Side-chain edits in a nanobody against Flavobacteriaceae DNA topoisomerase IV

The starting design is a nanobody modelled against a strand-rich surface of Flavobacteriaceae DNA topoisomerase IV, possibly a single domain of the enzyme. Nothing is measured experimentally: all structures and outcomes are computed predictions.

Target: MIKNILYTAFLSLFISSCYQPERDCEKYKTGTFKFTYEVGDTIKEGKFIRTDDYSVDYYENKVDSATVRWFNDCEFVLQDINSKTAIHYKIISTTDSSYTFQYNSAVKDPNKKLVVKTGTAIKTN

Starting nanobody: DVQLQASGGGSVQAGGSLRLSCVASQNISNALEMGWYRQVPGSQRERVALIIGALIVYAGSVEGRFTISRDNAKNSIYLQMNNLKPEDSAVYYCRARKSGNYWGQGTQVTVSS

Predicted starting complex, target first:
Amino acid sequence: MIKNILYTAFLSLFISSCYQPERDCEKYKTGTFKFTYEVGDTIKEGKFIRTDDYSVDYYENKVDSATVRWFNDCEFVLQDINSKTAIHYKIISTTDSSYTFQYNSAVKDPNKKLVVKTGTAIKTN
Amino acid sequence: DVQLQASGGGSVQAGGSLRLSCVASQNISNALEMGWYRQVPGSQRERVALIIGALIVYAGSVEGRFTISRDNAKNSIYLQMNNLKPEDSAVYYCRARKSGNYWGQGTQVTVSS
């Protein structure tokens, strides 16, 4: 009796210690989102729609459209439809309704250091 | 559950025009994607025209001849098809994508030479 109770509690502790939630990037491959981004020291907000093949971003009274290409479950590139601009994105954590991401230019400039910035997207529908 | 009703198909001679309509049973202004697809027997359904927010995309074979539009007040999308060619003959389907995919029943377009 007591040995079985103690064994069960011991096993439960090991199971809890080994549990770590993974990123659920699949949940965020498509949808409507609000996001934040940095302009100097200021945090700004915008929105976007992402489908399998396209992203349409609304920010600063502008509308930008890009193609989407995923490399793996959590990394993708947005290639602007109208220019050579491409931005690499990596989802680094997820919650039930949001994700945090890193982003940087996907276009290498040998005269510039890579600048990695962060942001948060909240899924709104 | 969204129901889509497509209409406006018919028979025309090459060079003619048709206007397709698709009416949704409920508000579709928040759909991720709305559009028109077409299918000939024995082939896969192909994308013709899409609306994704402010972005509109056409298949290369119809660009400059077809125009997609929407009227949110009528829960409708349209496809104006000008300068029709025999290769445009197909069943045309409208689609709305929200959390799931919703398809209309299709409307036949037949273009004779």

Residues are numbered sequentially along each chain, not by an antibody scheme. The binder's CDR2 residues I52, A54, L55 and V57 lie against the target strands bearing Y54, V56 and Y58. Binder L32 in CDR1 meets target G31, while framework R47 and CDR3 R97 form salt bridges with target D53 and D52, respectively. Each mutant is compared with its parent, the best design up to that point.

1. A54Y, L55Y and R97Y introduce tyrosines together. Binder A54 makes a backbone hydrogen bond to target Y58, L55 contacts target Y54, V56, S65 and I81, and R97 pairs with target D52. The mutant is predicted to bind far worse and has no reliable pose. Crowding in CDR2 or the lost charge could be responsible, but the edits cannot be separated.

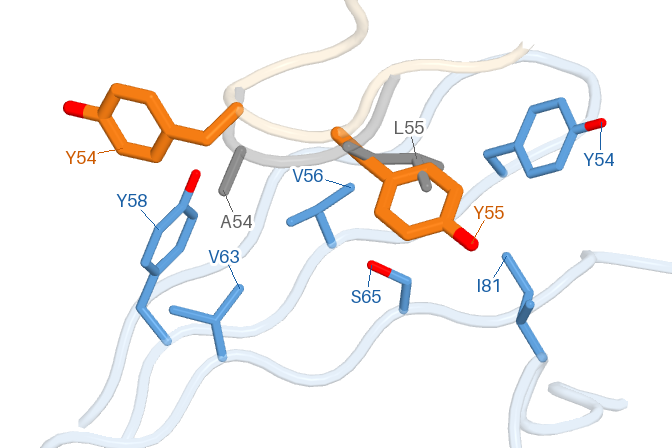
L55Y and A54Y overlaid on the parent's pose near target Y54, V56 and Y58, with old side chains gray, new ones orange and target residues blue. Dashes in these pictures mark polar contacts in a single prediction; a bond that most other predictions lack is treated as absent in the text.

2. L32P replaces the CDR1 leucine resting against target G31. The edit is expected to hurt, and the binder's placement becomes uncertain. Proline is shorter and restricts the backbone, so it may fail to cover the surface that the glycine leaves exposed.

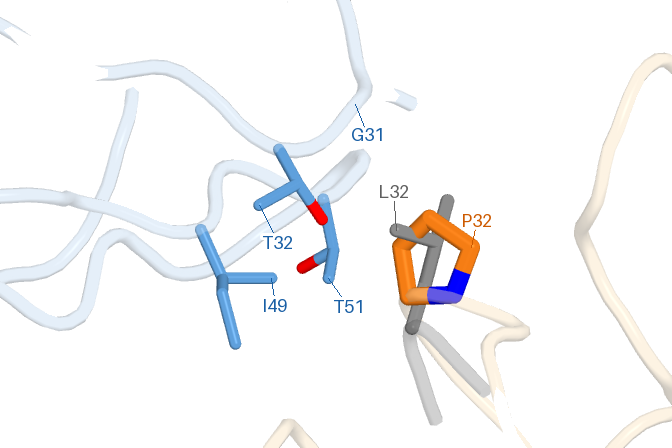
L32P with target G31, T32, I49 and T51.

3. L55F puts an aromatic ring where leucine touches target Y54, V56, S65 and I81. This mutant is predicted to bind worse, with no dependable pose. Phenylalanine is still hydrophobic, which suggests that the patch selects for shape as well.

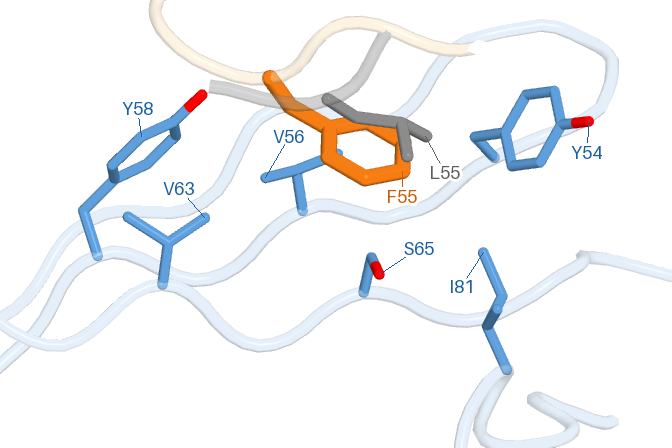
L55F among target Y54, V56, S65 and I81.

4. S29D, I52V and A54E are made together. Binder S29 in CDR1 has no stable contact, I52 touches target T51, Y54 and V56, and A54 bonds to target Y58. The combination is predicted to bind far better and becomes the parent. D29 makes no steady contact either, V52 meets target I49, T51 and V56, and E54 keeps the backbone bond while reaching target V63. Binder E33 gains a hydrogen bond to target T51, and binder L50 now touches target Y54. The smaller valine may let the surfaces settle closer, although no edit is isolated here.

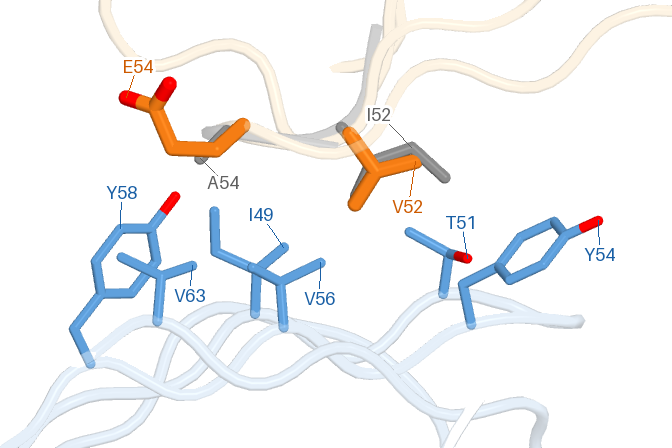
I52V and A54E with target I49, T51, Y54, V56, Y58 and V63.

5. V52F enlarges the CDR2 residue seated among target I49, T51 and V56. It is predicted to be very harmful, and the model cannot place the binder with confidence. The ring probably needs more room than these residues leave.

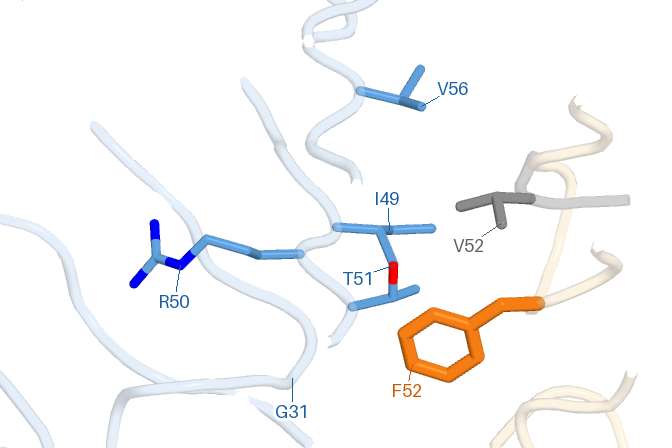
V52F near target I49, T51 and V56.

6. V52M offers the same site, at target I49, T51 and V56, a flexible, unbranched chain. Predicted binding is again far worse, without a trustworthy pose. Taken with phenylalanine, this suggests a shallow site suited to a compact side chain.

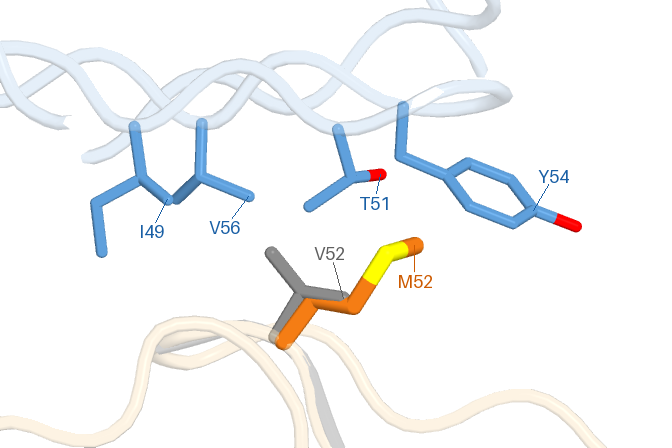
V52M overlaid on the parent's pose beside target I49, T51, Y54 and V56.

7. V57Y changes the CDR2 valine that leans on target Y54. The edit is expected to hurt greatly, and no clear binding mode emerges. Two tyrosines can stack in principle, but binder L50 and L55 already border this target ring and may leave little space.

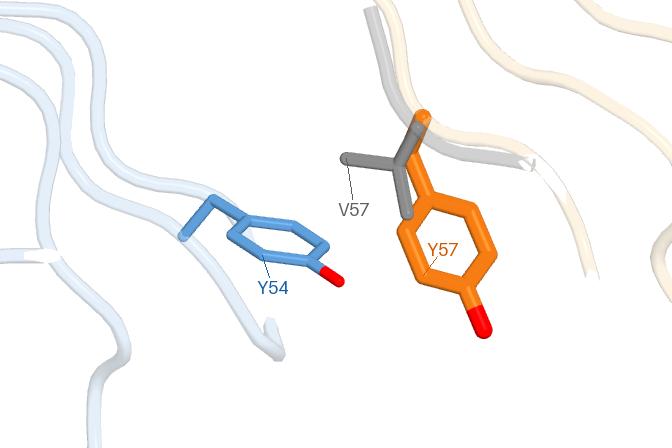
V57Y overlaid on the parent's pose next to target Y54.

8. L32V shortens the side chain over target G31 while keeping it aliphatic. The mutant is predicted to bind far worse, and its pose is unresolved. As with proline, insufficient reach is a plausible cause.

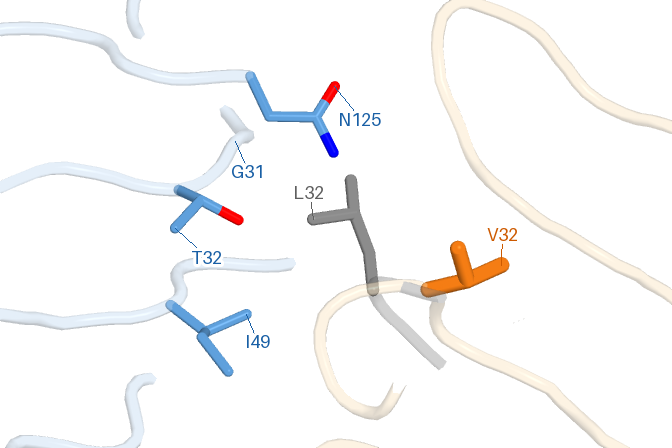
L32V with target G31, T32, I49 and N125.

9. L55I moves the branch point of the leucine contacting target Y54, V56, S65 and I81. A large loss of predicted binding follows, with no convincing pose. Since size and hydrophobicity hardly change, the result points to leucine's particular shape, in agreement with L55F.

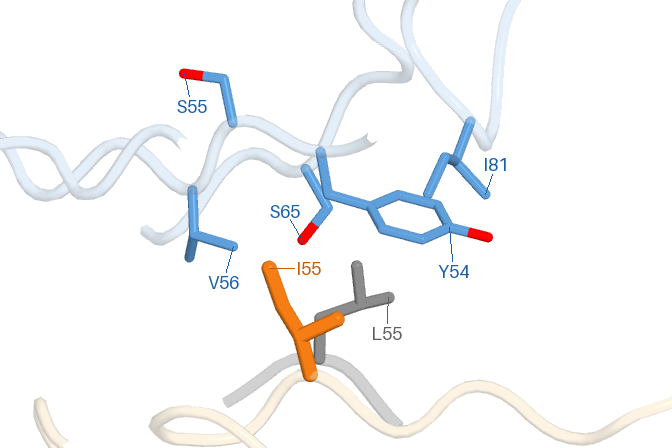
L55I overlaid on the parent's pose near target Y54, V56, S65 and I81.

10. G53S, E54M and R97Y alter CDR2 and CDR3. Binder G53 only grazes target I49 and Y58, E54 contacts target Y58 and V63, and R97 pairs with target D52. Together they are predicted to be very harmful, leaving the complex poorly defined. R97Y is shared with mutant 1, but neither case tests it alone.

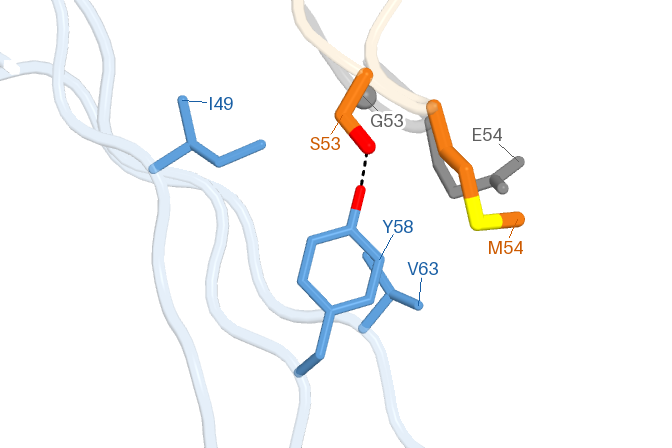
E54M and G53S near target I49, Y58 and V63.

11. N30L, L32N and L55P span CDR1 and CDR2. Binder N30 brushes target N125, L32 covers target G31, and L55 occupies the patch around target V56 and I81. The mutant is expected to bind far worse and lacks a credible pose. Losing two leucines that are each sensitive to replacement could suffice, so little is learned about N30L.

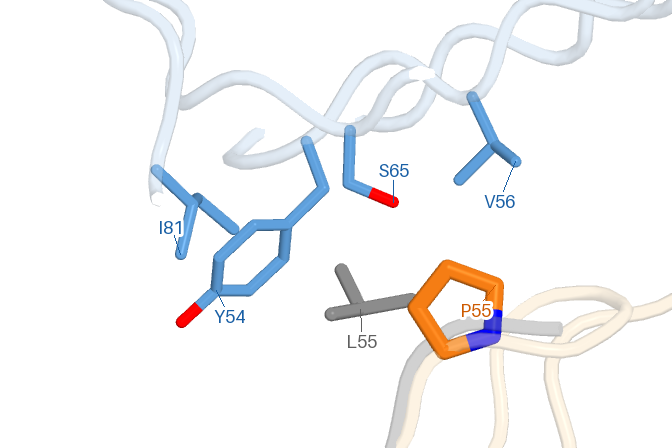
L55P overlaid on the parent's pose with target Y54, V56, S65 and I81.

12. G53S, now alone, adds a small polar side chain where glycine lightly touches target I49 and Y58. It is expected to hurt. S53 forms a hydrogen bond to target Y58, but the backbone bond from binder E54 to that residue disappears. The exchange seems unfavorable, perhaps because glycine permits the loop shape that the backbone bond requires.

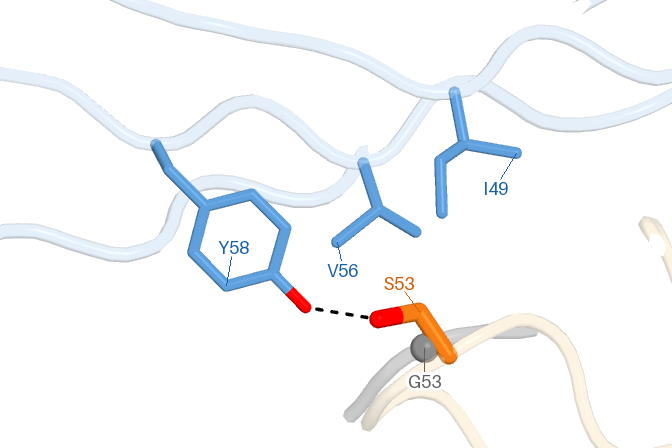
G53S beside target I49, V56 and Y58.

13. L32S, E33F and E54D replace the binder's contact with target G31, its hydrogen bond donor or acceptor facing target T51, and its residue against target Y58 and V63. The prediction is for far worse binding, with no settled pose. Serine lacks leucine's reach and phenylalanine cannot make glutamate's hydrogen bond, though each edit's share is unknown.

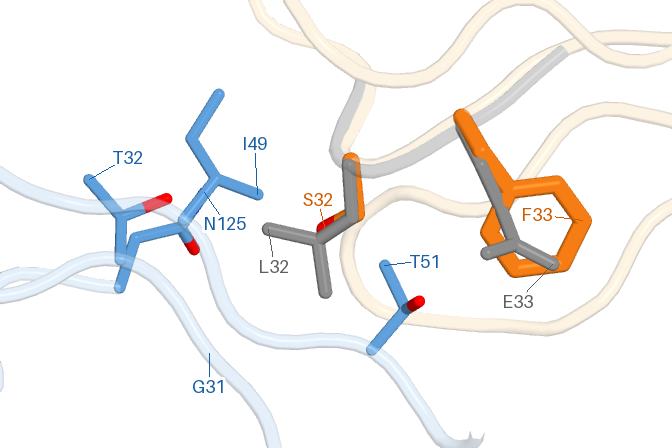
L32S and E33F overlaid on the parent's pose near target G31, T32 and T51.

14. L32H sets a polar ring in place of the leucine at target G31. This is predicted to be very harmful, and the binder's position is again uncertain. Histidine is not short, so the site appears to need aliphatic character as well as length.

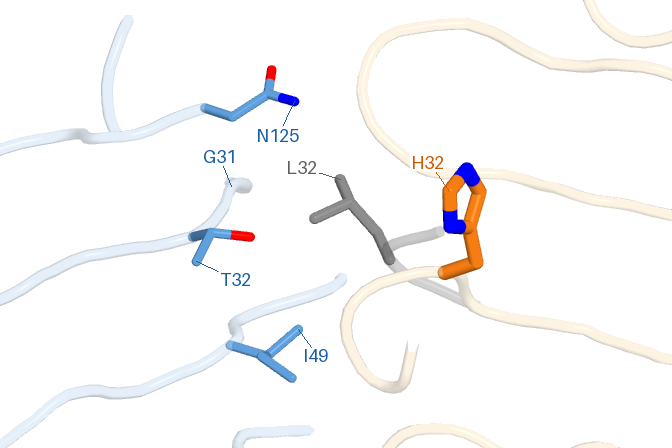
L32H with target G31, T32, I49 and N125.

15. A31F enlarges a CDR1 alanine that has no persistent contact with the target. The mutant is predicted to bind better and becomes the parent. F31 has no such contact either, so the contacts do not explain the gain. An effect on the shape of CDR1 is possible.

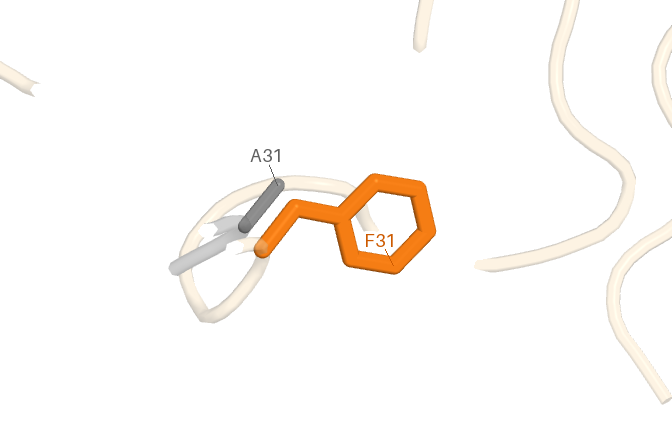
A31F, with no target residue close enough to be drawn.

16. R97M removes the CDR3 charge, which in the parent pairs with target D52 alongside a hydrogen bond to target T30. The edit is predicted to be harmless but brings no gain, and the parent is kept. M97 rests against target T30 and T51, while binder E33 loses its packing against T51. The new nonpolar contact may offset the lost polar ones.

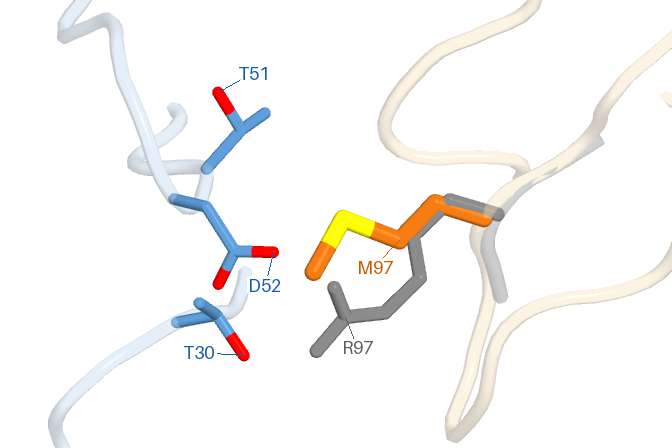
R97M with target T30, T51 and D52.

17. E54A restores alanine where glutamate bonds through its backbone to target Y58 and touches target Y58 and V63. The edit is expected to help and is carried forward. A54 keeps both interactions with Y58 and gives up V63. The backbone bond seems to be what matters, and glutamate may pay a penalty for holding a charge near nonpolar groups. The gain in mutant 4 therefore more likely comes from I52V, S29D or both.

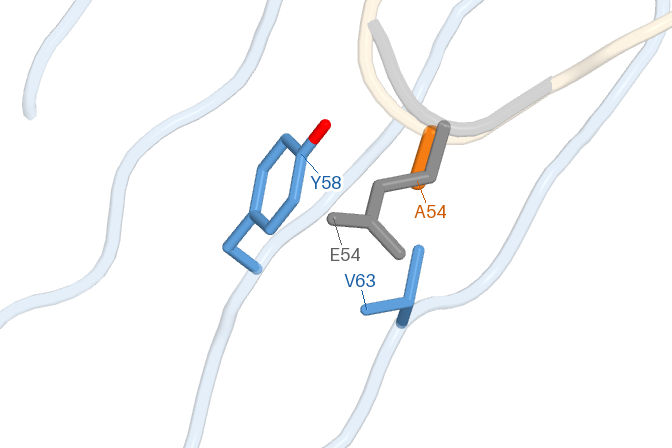
E54A beside target Y58 and V63.

Mutant 17 is the best design overall, carrying S29D, A31F and I52V relative to the start. It is predicted to bind far better than the starting nanobody, and its interface is modelled with confidence.

Final nanobody: DVQLQASGGGSVQAGGSLRLSCVASQNIDNFLEMGWYRQVPGSQRERVALIVGALIVYAGSVEGRFTISRDNAKNSIYLQMNNLKPEDSAVYYCRARKSGNYWGQGTQVTVSS

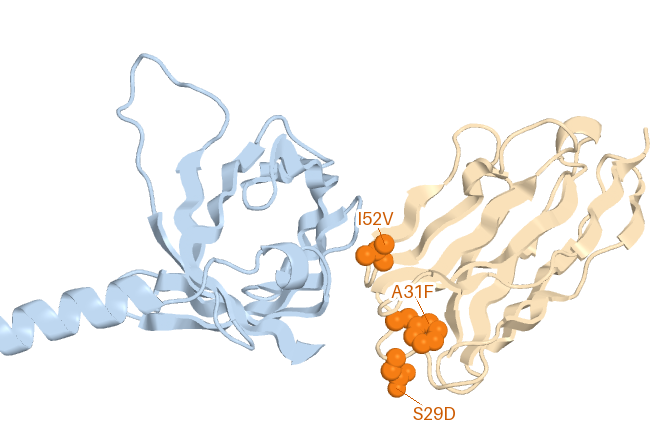
The final complex, with the target pale blue, the binder pale orange and side chains that differ from the start as orange spheres.

For this target, the predictions favor a closely fitted, mostly aliphatic CDR2. It has a compact valine at 52 against target I49, T51 and V56, and leucine at 55 against target Y54, V56, S65 and I81. Binder V57 and L50 also flank target Y54. Glycine at 53 and alanine at 54 suit the backbone hydrogen bond to target Y58. In CDR1, the predictions favor leucine at 32 over target T30 and G31 and, for reasons the contacts leave open, phenylalanine at 31.

Polar contacts complete the modelled interface: binder N30 with target N125, E33 with target T51, R47 with target D53 and Y54, and R97 with target T30 and D52. Only the last of these binder residues is tested alone, and methionine serves about as well there. The predictions argue against bulky side chains at binder positions 52, 55 and 57, against serine at 53, and against even conservative replacement of L32 or L55.